Substitutions in a minibinder against an M67 family metallopeptidase

The target was an M67 family metallopeptidase from a Chloroflexota bacterium.

Target sequence, possibly one domain of the protein: MSKLELPQVLVDEMVAHAREDLPNECCGVIGRAADGSLTLWRATNDEASPWRFNIPPQQVMHMDRAIDEGDWLVIYHSHVASEARPSPTDLRIARLHKGAAEWPYWVLVSLAEEPPSVRAWRIDEGDDADSVTPKEIDLLISDDSAERKRLDMTEVDGRPRVLETPL

Starting minibinder, 89 residues: SNFHITYFIFEGVRIRVIISMDAETNDPVRALIRLKSEEEALKILEDFLRKSEMLKDFEIIGAVTLPNPDDPDTVYVMFDARLKPEYRR

This is the structural model for those sequences.
Amino acid sequence: MSKLELPQVLVDEMVAHAREDLPNECCGVIGRAADGSLTLWRATNDEASPWRFNIPPQQVMHMDRAIDEGDWLVIYHSHVASEARPSPTDLRIARLHKGAAEWPYWVLVSLAEEPPSVRAWRIDEGDDADSVTPKEIDLLISDDSAERKRLDMTEVDGRPRVLETPL
Amino acid sequence: SNFHITYFIFEGVRIRVIISMDAETNDPVRALIRLKSEEEALKILEDFLRKSEMLKDFEIIGAVTLPNPDDPDTVYVMFDARLKPEYRR
């Protein structure tokens, strides 16, 4: 079974984020820079946004510049009342990664129990072209330090320009 | 409901894709490309969508162009794309 190693401070941050966002699920990412350093970004949803997670363009650009050579090591989210296992909806969404250059680890935080459970997963291509297979992996927690930041999930001030050219 | 981020390499260009997923809706996909101009970026993205197994049924609904603070000869272009109406619900 593969392993994912994360600093204790990032695991604690994911749990704190899950608790703070109640009664909603939280989500975020951990990226690895070219020098190997880890940074956690909390995604903060603006409830006024019709897209729920409409990240402003400047924030998307900032994230992309910060992880220039790296990859997204982890996509994380919480479950308020179910176990720390990818749901059918989570698996349906994971299919959108097919053909992508990177496949992150998935980390789930479940608040269904106390203390919260935190479990790590890979999601591989399944036996058919249209399926994926979740595989739980070991989560190894270390004492190393790491950086954290917050993404603002606000509506973009400038709405996307309507494109009138033929497609 | 989840937030996802990944990237594709298409014709030598990195296309960063952000997926904001509400299980019950046709939420838009957002893509970020760094190139010399919005015109070049639009051409690349149109080809990427058309050839993508994942996104072939999506249409571009808008774009925002931002200066690249690290390189004045390039820009970041962010696109929104949504499932074409004939494929919704």

Every structure and binding effect described here was predicted by computer, and none was measured.

The first trial made the substitutions L66N/P69W in the starting design, which served as the baseline. Binder Leu66 had rested against target Pro57, Gln58 and Met61, and binder Pro69, in a loop, against Met61 and Arg65. The variant was predicted to bind far worse and was dropped. It could not be placed reliably on the target. Asparagine may have suited the nonpolar contacts poorly, or tryptophan may have disturbed the loop.

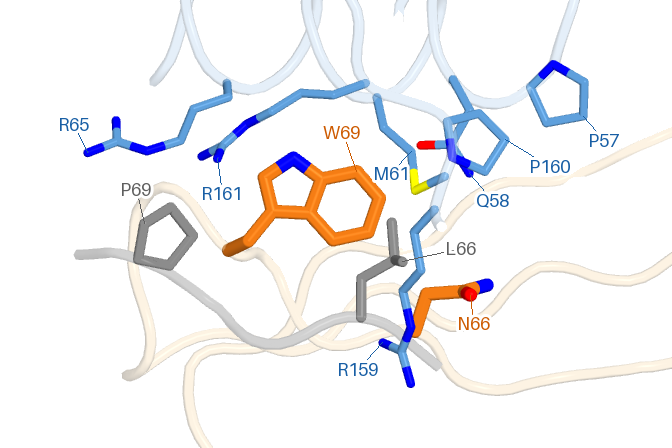
L66N/P69W near target Pro57, Gln58, Met61 and Arg65, with old side chains in gray, new ones in orange and target residues in blue. Dashes in these pictures mark polar contacts in a single prediction; only those that persist from model to model count as bonds in the text.

Next came T6H/F8L, both in the binder's first strand. Thr6 had touched target His97 and Ala100 and hydrogen-bonded to the Glu102 backbone, while Phe8 lay against target Gly99 and Ala100. The result was a large predicted loss, with no trustworthy bound structure. A bulkier residue at position 6, or the missing ring at position 8, may have spoiled the strand's fit along this target loop.

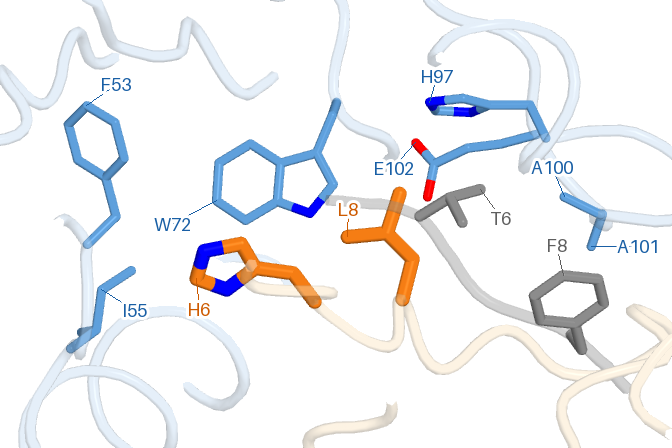
T6H/F8L laid onto the baseline's pose, with target His97, Ala100, Ala101 and Glu102.

The third trial, I5Q/R16N, replaced the binder's Ile5, which contacted target Trp72, and its second-strand Arg16, which formed a salt bridge with target Asp64. This variant came out behind in the prediction, and its position on the target was uncertain. Neutral amides would probably be poor replacements for both a hydrophobic contact and a charge pair.

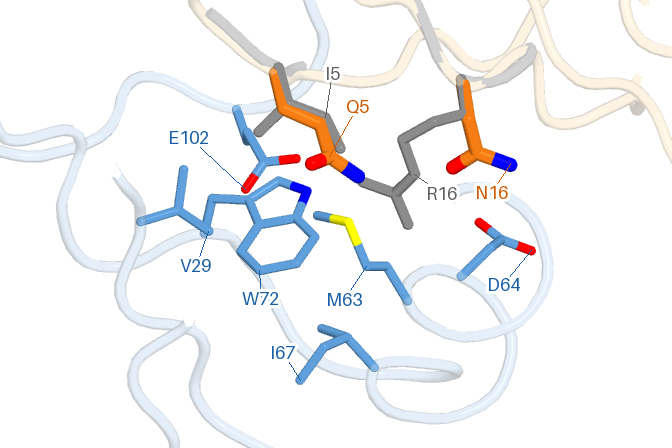
I5Q/R16N laid onto the baseline's pose, with target Met63, Asp64, Ile67 and Trp72.

Y76F/D80L altered the binder's fifth strand, where Tyr76 sat against target Met61, Asp64 and Arg65, and Asp80 against target Trp51. By the model, the variant was much less likely to bind. No dependable complex emerged to explain why, though both substitutions removed polar groups that may have mattered.

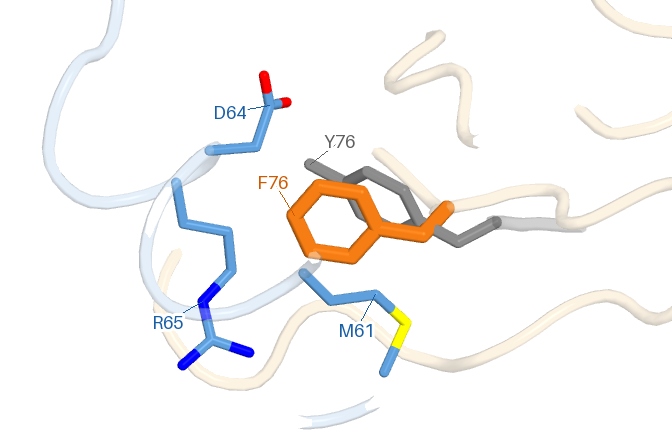
Y76F with target Met61, Asp64 and Arg65.

In I9A/E59W, the binder's first-strand Ile9 had only grazed target Ala101, and its fourth-strand Glu59 had no lasting target contact. The pair was expected to hurt badly, and the binding geometry was left unresolved. The old contacts did not explain this; an effect on the binder's own fold was one possibility.

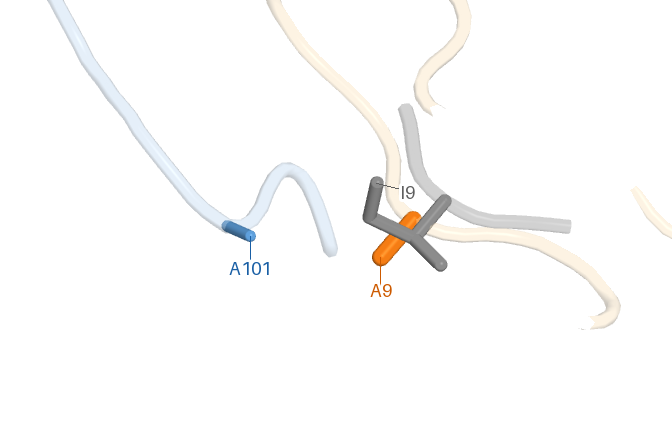
I9A with target Ala101.

The sixth trial combined T6L/D80V. Binder Thr6 had supplied the hydrogen bond to the target's Glu102 backbone, and binder Asp80 the contact with Trp51. The variant fell far behind in the prediction, so the starting design remained the baseline. Without a credible pose the cause was unclear, but leucine lacked threonine's hydroxyl and needed more room, and position 80 had again turned nonpolar.

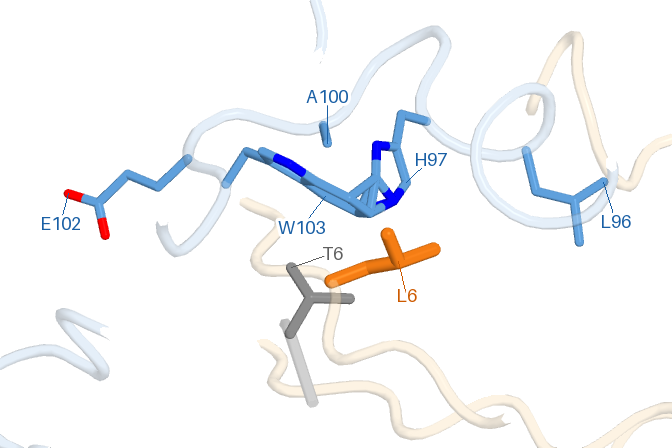
T6L with target Leu96, His97, Ala100, Glu102 and Trp103.

N2G/M21D changed two binder loop residues. Asn2 had touched target His77 and hydrogen-bonded to Asp90, while Met21 leaned on target Ile93 and Leu96. This brought a large predicted gain and became the baseline. Gly2 only brushed the target, whereas Asp21 touched target Thr89 and made a salt bridge and a backbone hydrogen bond with Arg52. Binder His4 and Thr6 also gained hydrogen bonds to target His97, though Thr6 lost its bond to Glu102. Glycine may have let the first strand settle differently, but the trial did not separate the two substitutions.

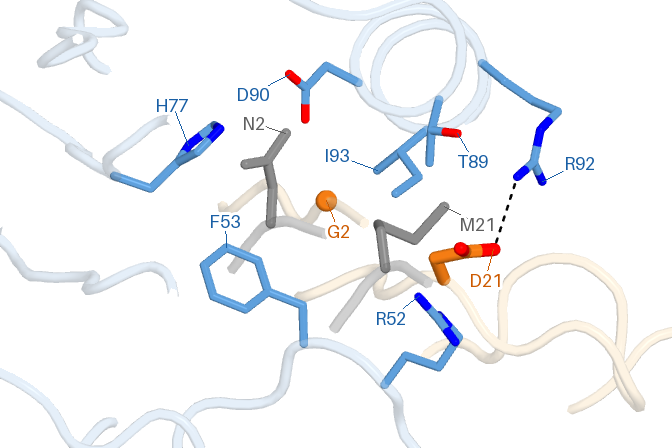
N2G/M21D with target Arg52, His77, Thr89, Asp90 and Ile93.

On this baseline, R16E/L55S replaced binder Arg16, which paired with target Asp64 and touched Trp72, and binder Leu55, a loop residue against target Leu96. Predicted binding was far worse, and no convincing complex was found. Glutamate would likely repel Asp64, and serine offered little nonpolar surface to Leu96.

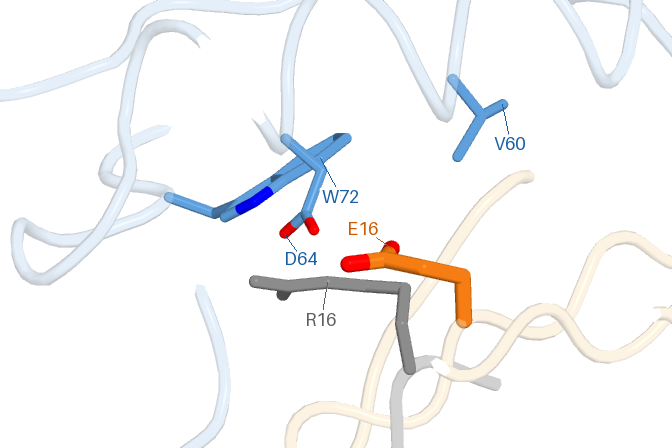
R16E with target Val60, Asp64 and Trp72.

The ninth trial was I19S/D21M. Binder Ile19, in the second strand, had contacted target Ile93, Leu96 and His97, and binder Asp21 held the links to target Arg52. The variant came out ahead in the prediction, and both substitutions were carried forward. Ser19 hydrogen-bonded to target His97 and the Ile93 backbone, while the restored Met21 touched Thr89. A small hydroxyl side chain seemed to suit these polar partners, and the Arg52 salt bridge appeared dispensable.

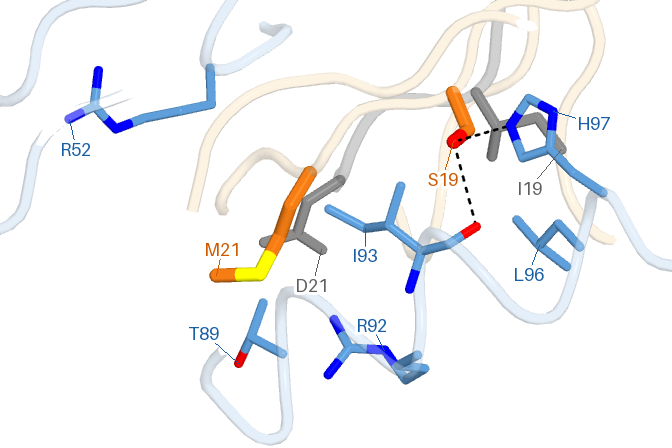
I19S/D21M with target Arg52, Thr89, Ile93, Leu96 and His97.

H4I/M54V followed. Binder His4 had nestled among target Ala94, His97, Trp103, Pro104 and Trp106, hydrogen-bonding to Trp106, and binder Met54 reached from a loop to target Arg95 and Leu96. The prediction was essentially unchanged, and the baseline stayed. Ile4 occupied much the same site, adding target Ile75 and Ile93, while Val54 kept only Leu96. Hydrophobic packing may have made up for the lost hydrogen bond.

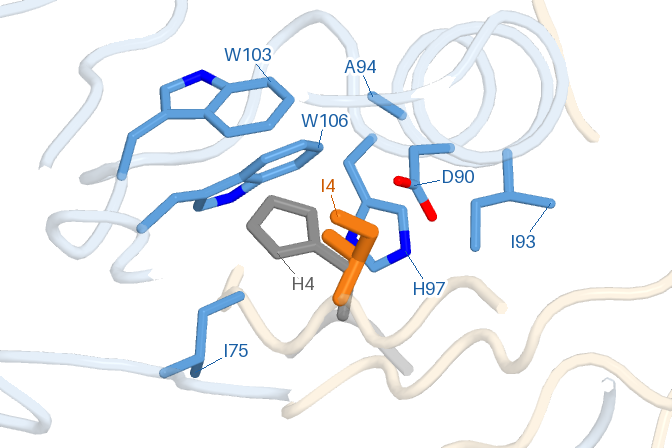
H4I with target Ile75, Ile93, Ala94, His97 and Trp106.

G2N/M54V paired the same replacement of binder Met54 with a reversal at Gly2, which had lightly touched target residues including His77 and Asp90. The combination was expected to hurt and was set aside. Asn2 only grazed target Ile93, and Val54 again contacted Leu96. Since M54V had been tolerated alongside H4I, the loss of glycine was the likelier cause.

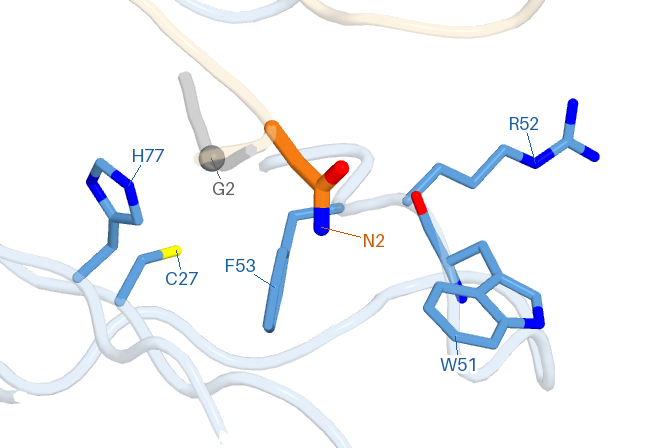
G2N with target Cys27, Trp51, Arg52, Phe53 and His77.

The twelfth trial, T25G/D27P, lay in the loop after the binder's second strand. Thr25 had no consistent target contact, and Asp27 formed a salt bridge with target Arg92. The variant was predicted to bind better and became the baseline. The Gly25 backbone now hydrogen-bonded to Arg92, and Pro27 met target Leu96. Binder Met21 also reached Arg92, and the Gly2 backbone bonded to target Asp90. Together, flexible glycine and rigid proline may have reshaped the loop to fit this target helix.

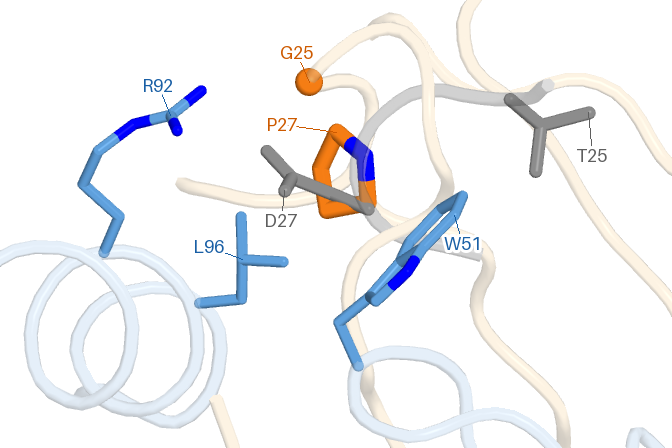
T25G/D27P with target Trp51, Arg92 and Leu96.

In S20G/R30K, binder Ser20 had skimmed target Phe53 and Ile93, while third-strand Arg30 hydrogen-bonded to target Asn54 and the Ile55 backbone. The variant came out about level in the prediction and was not kept. Gly20 made little contact, and Lys30 lay against target Trp51 and Ile55 without those bonds. New packing, including binder Ile18 on target Val60, may have compensated.

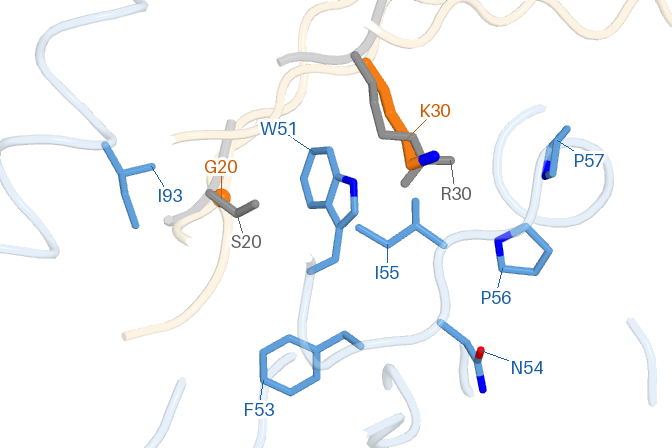
S20G/R30K with target Trp51, Phe53, Asn54, Ile55 and Ile93.

S19A/M78L replaced binder Ser19, the hydrogen-bond partner of target Ile93 and His97, and fifth-strand Met78, which covered target Pro57 and Val60. By the model, this design was less likely to bind. Leu78 kept the same partners, while Ala19 still touched His97 but made neither hydrogen bond. That suggested the missing hydroxyl mattered, although leucine could have contributed.

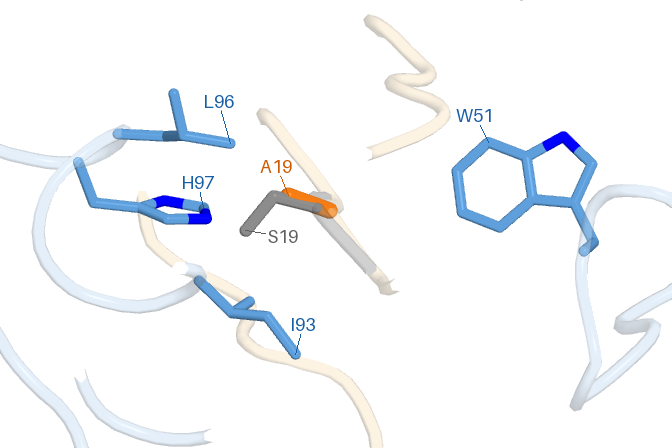
S19A with target Trp51, Ile93, Leu96 and His97.

The next trial was T6H/R89D. Binder Thr6 had hydrogen-bonded to target His97 and touched Ala100 and Trp103, and the binder's terminal Arg89 sat near the like charge of target Arg92. The outcome was a large predicted loss. His6 kept those contacts and added target Pro104, while Asp89 had no stable partner. Binder His4, however, lost contact with target Ala94, Trp103 and Pro104, so the larger ring at position 6 may have crowded it.

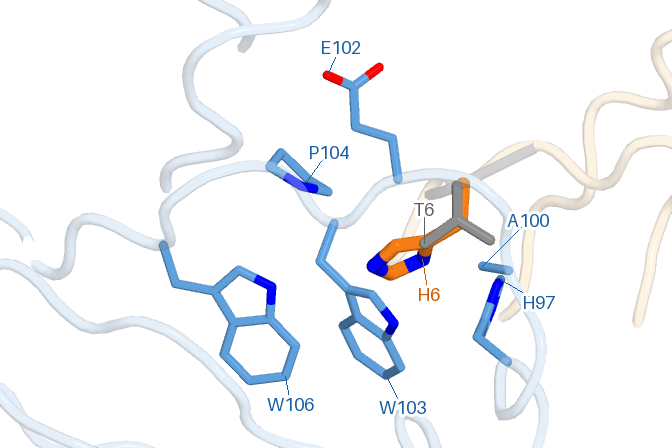
T6H with target His97, Ala100, Trp103 and Pro104.

R14N/S19E changed the binder's second strand, where Arg14 formed a salt bridge with target Asp64 and Ser19 bonded to target Ile93 and His97. It was predicted to bind far worse. Asn14 made no steady contact, and Glu19 lay against target Ile93, Leu96 and His97 without serine's hydrogen bonds. Binder Gly2 and Gly25 also lost their backbone bonds to the target. Either the lost charge pair or a carboxylate beside nonpolar residues could have been costly.

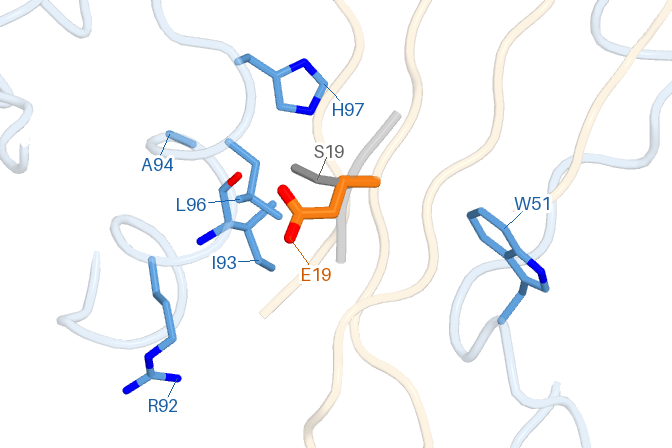
S19E with target Arg92, Ile93, Ala94, Leu96 and His97.

The best design overall came from the twelfth trial. It carried N2G/I19S/T25G/D27P, with Met21 restored, and was predicted to bind far better than the start, with a confidently modelled interface.

Final sequence: SGFHITYFIFEGVRIRVISSMDAEGNPPVRALIRLKSEEEALKILEDFLRKSEMLKDFEIIGAVTLPNPDDPDTVYVMFDARLKPEYRR

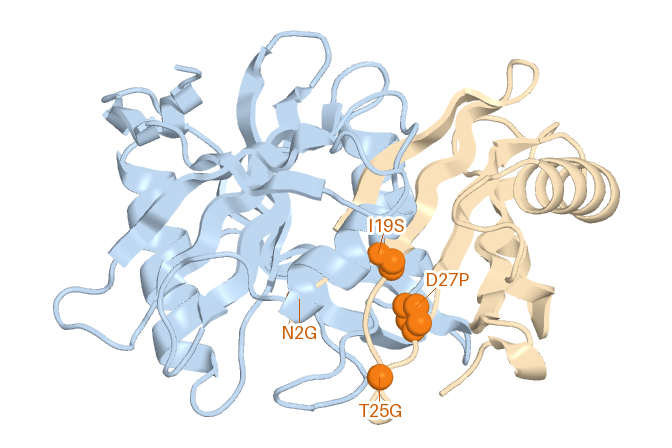
The final complex, with the target in pale blue, the binder in pale orange and side chains that differ from the start as orange spheres.

Against this target, the predictions favored a binder that fitted closely around target His97. Binder Thr6 and Ser19 supplied small hydroxyl side chains there, position 4 accepted histidine or isoleucine, and Tyr7 and Phe8 followed the adjoining target loop. Glycine was favored at binder position 2, as was the Gly25 and Pro27 pair, with Pro27, Met54, Leu55 and Phe58 giving target Leu96 nonpolar cover.

Along the target helix from Pro57 to Arg65, the favored design placed binder Arg14 and Arg16 by target Asp64, and packed binder Leu66, Tyr76 and Met78 against the helix. Because substitutions came in pairs, preferences at single positions remained inferences. With that caution, the predictions argued against larger residues at binder position 6, alanine or glutamate at 19, removing positive charge at 14 or 16, and putting polar side chains at the hydrophobic positions 5, 55 and 66.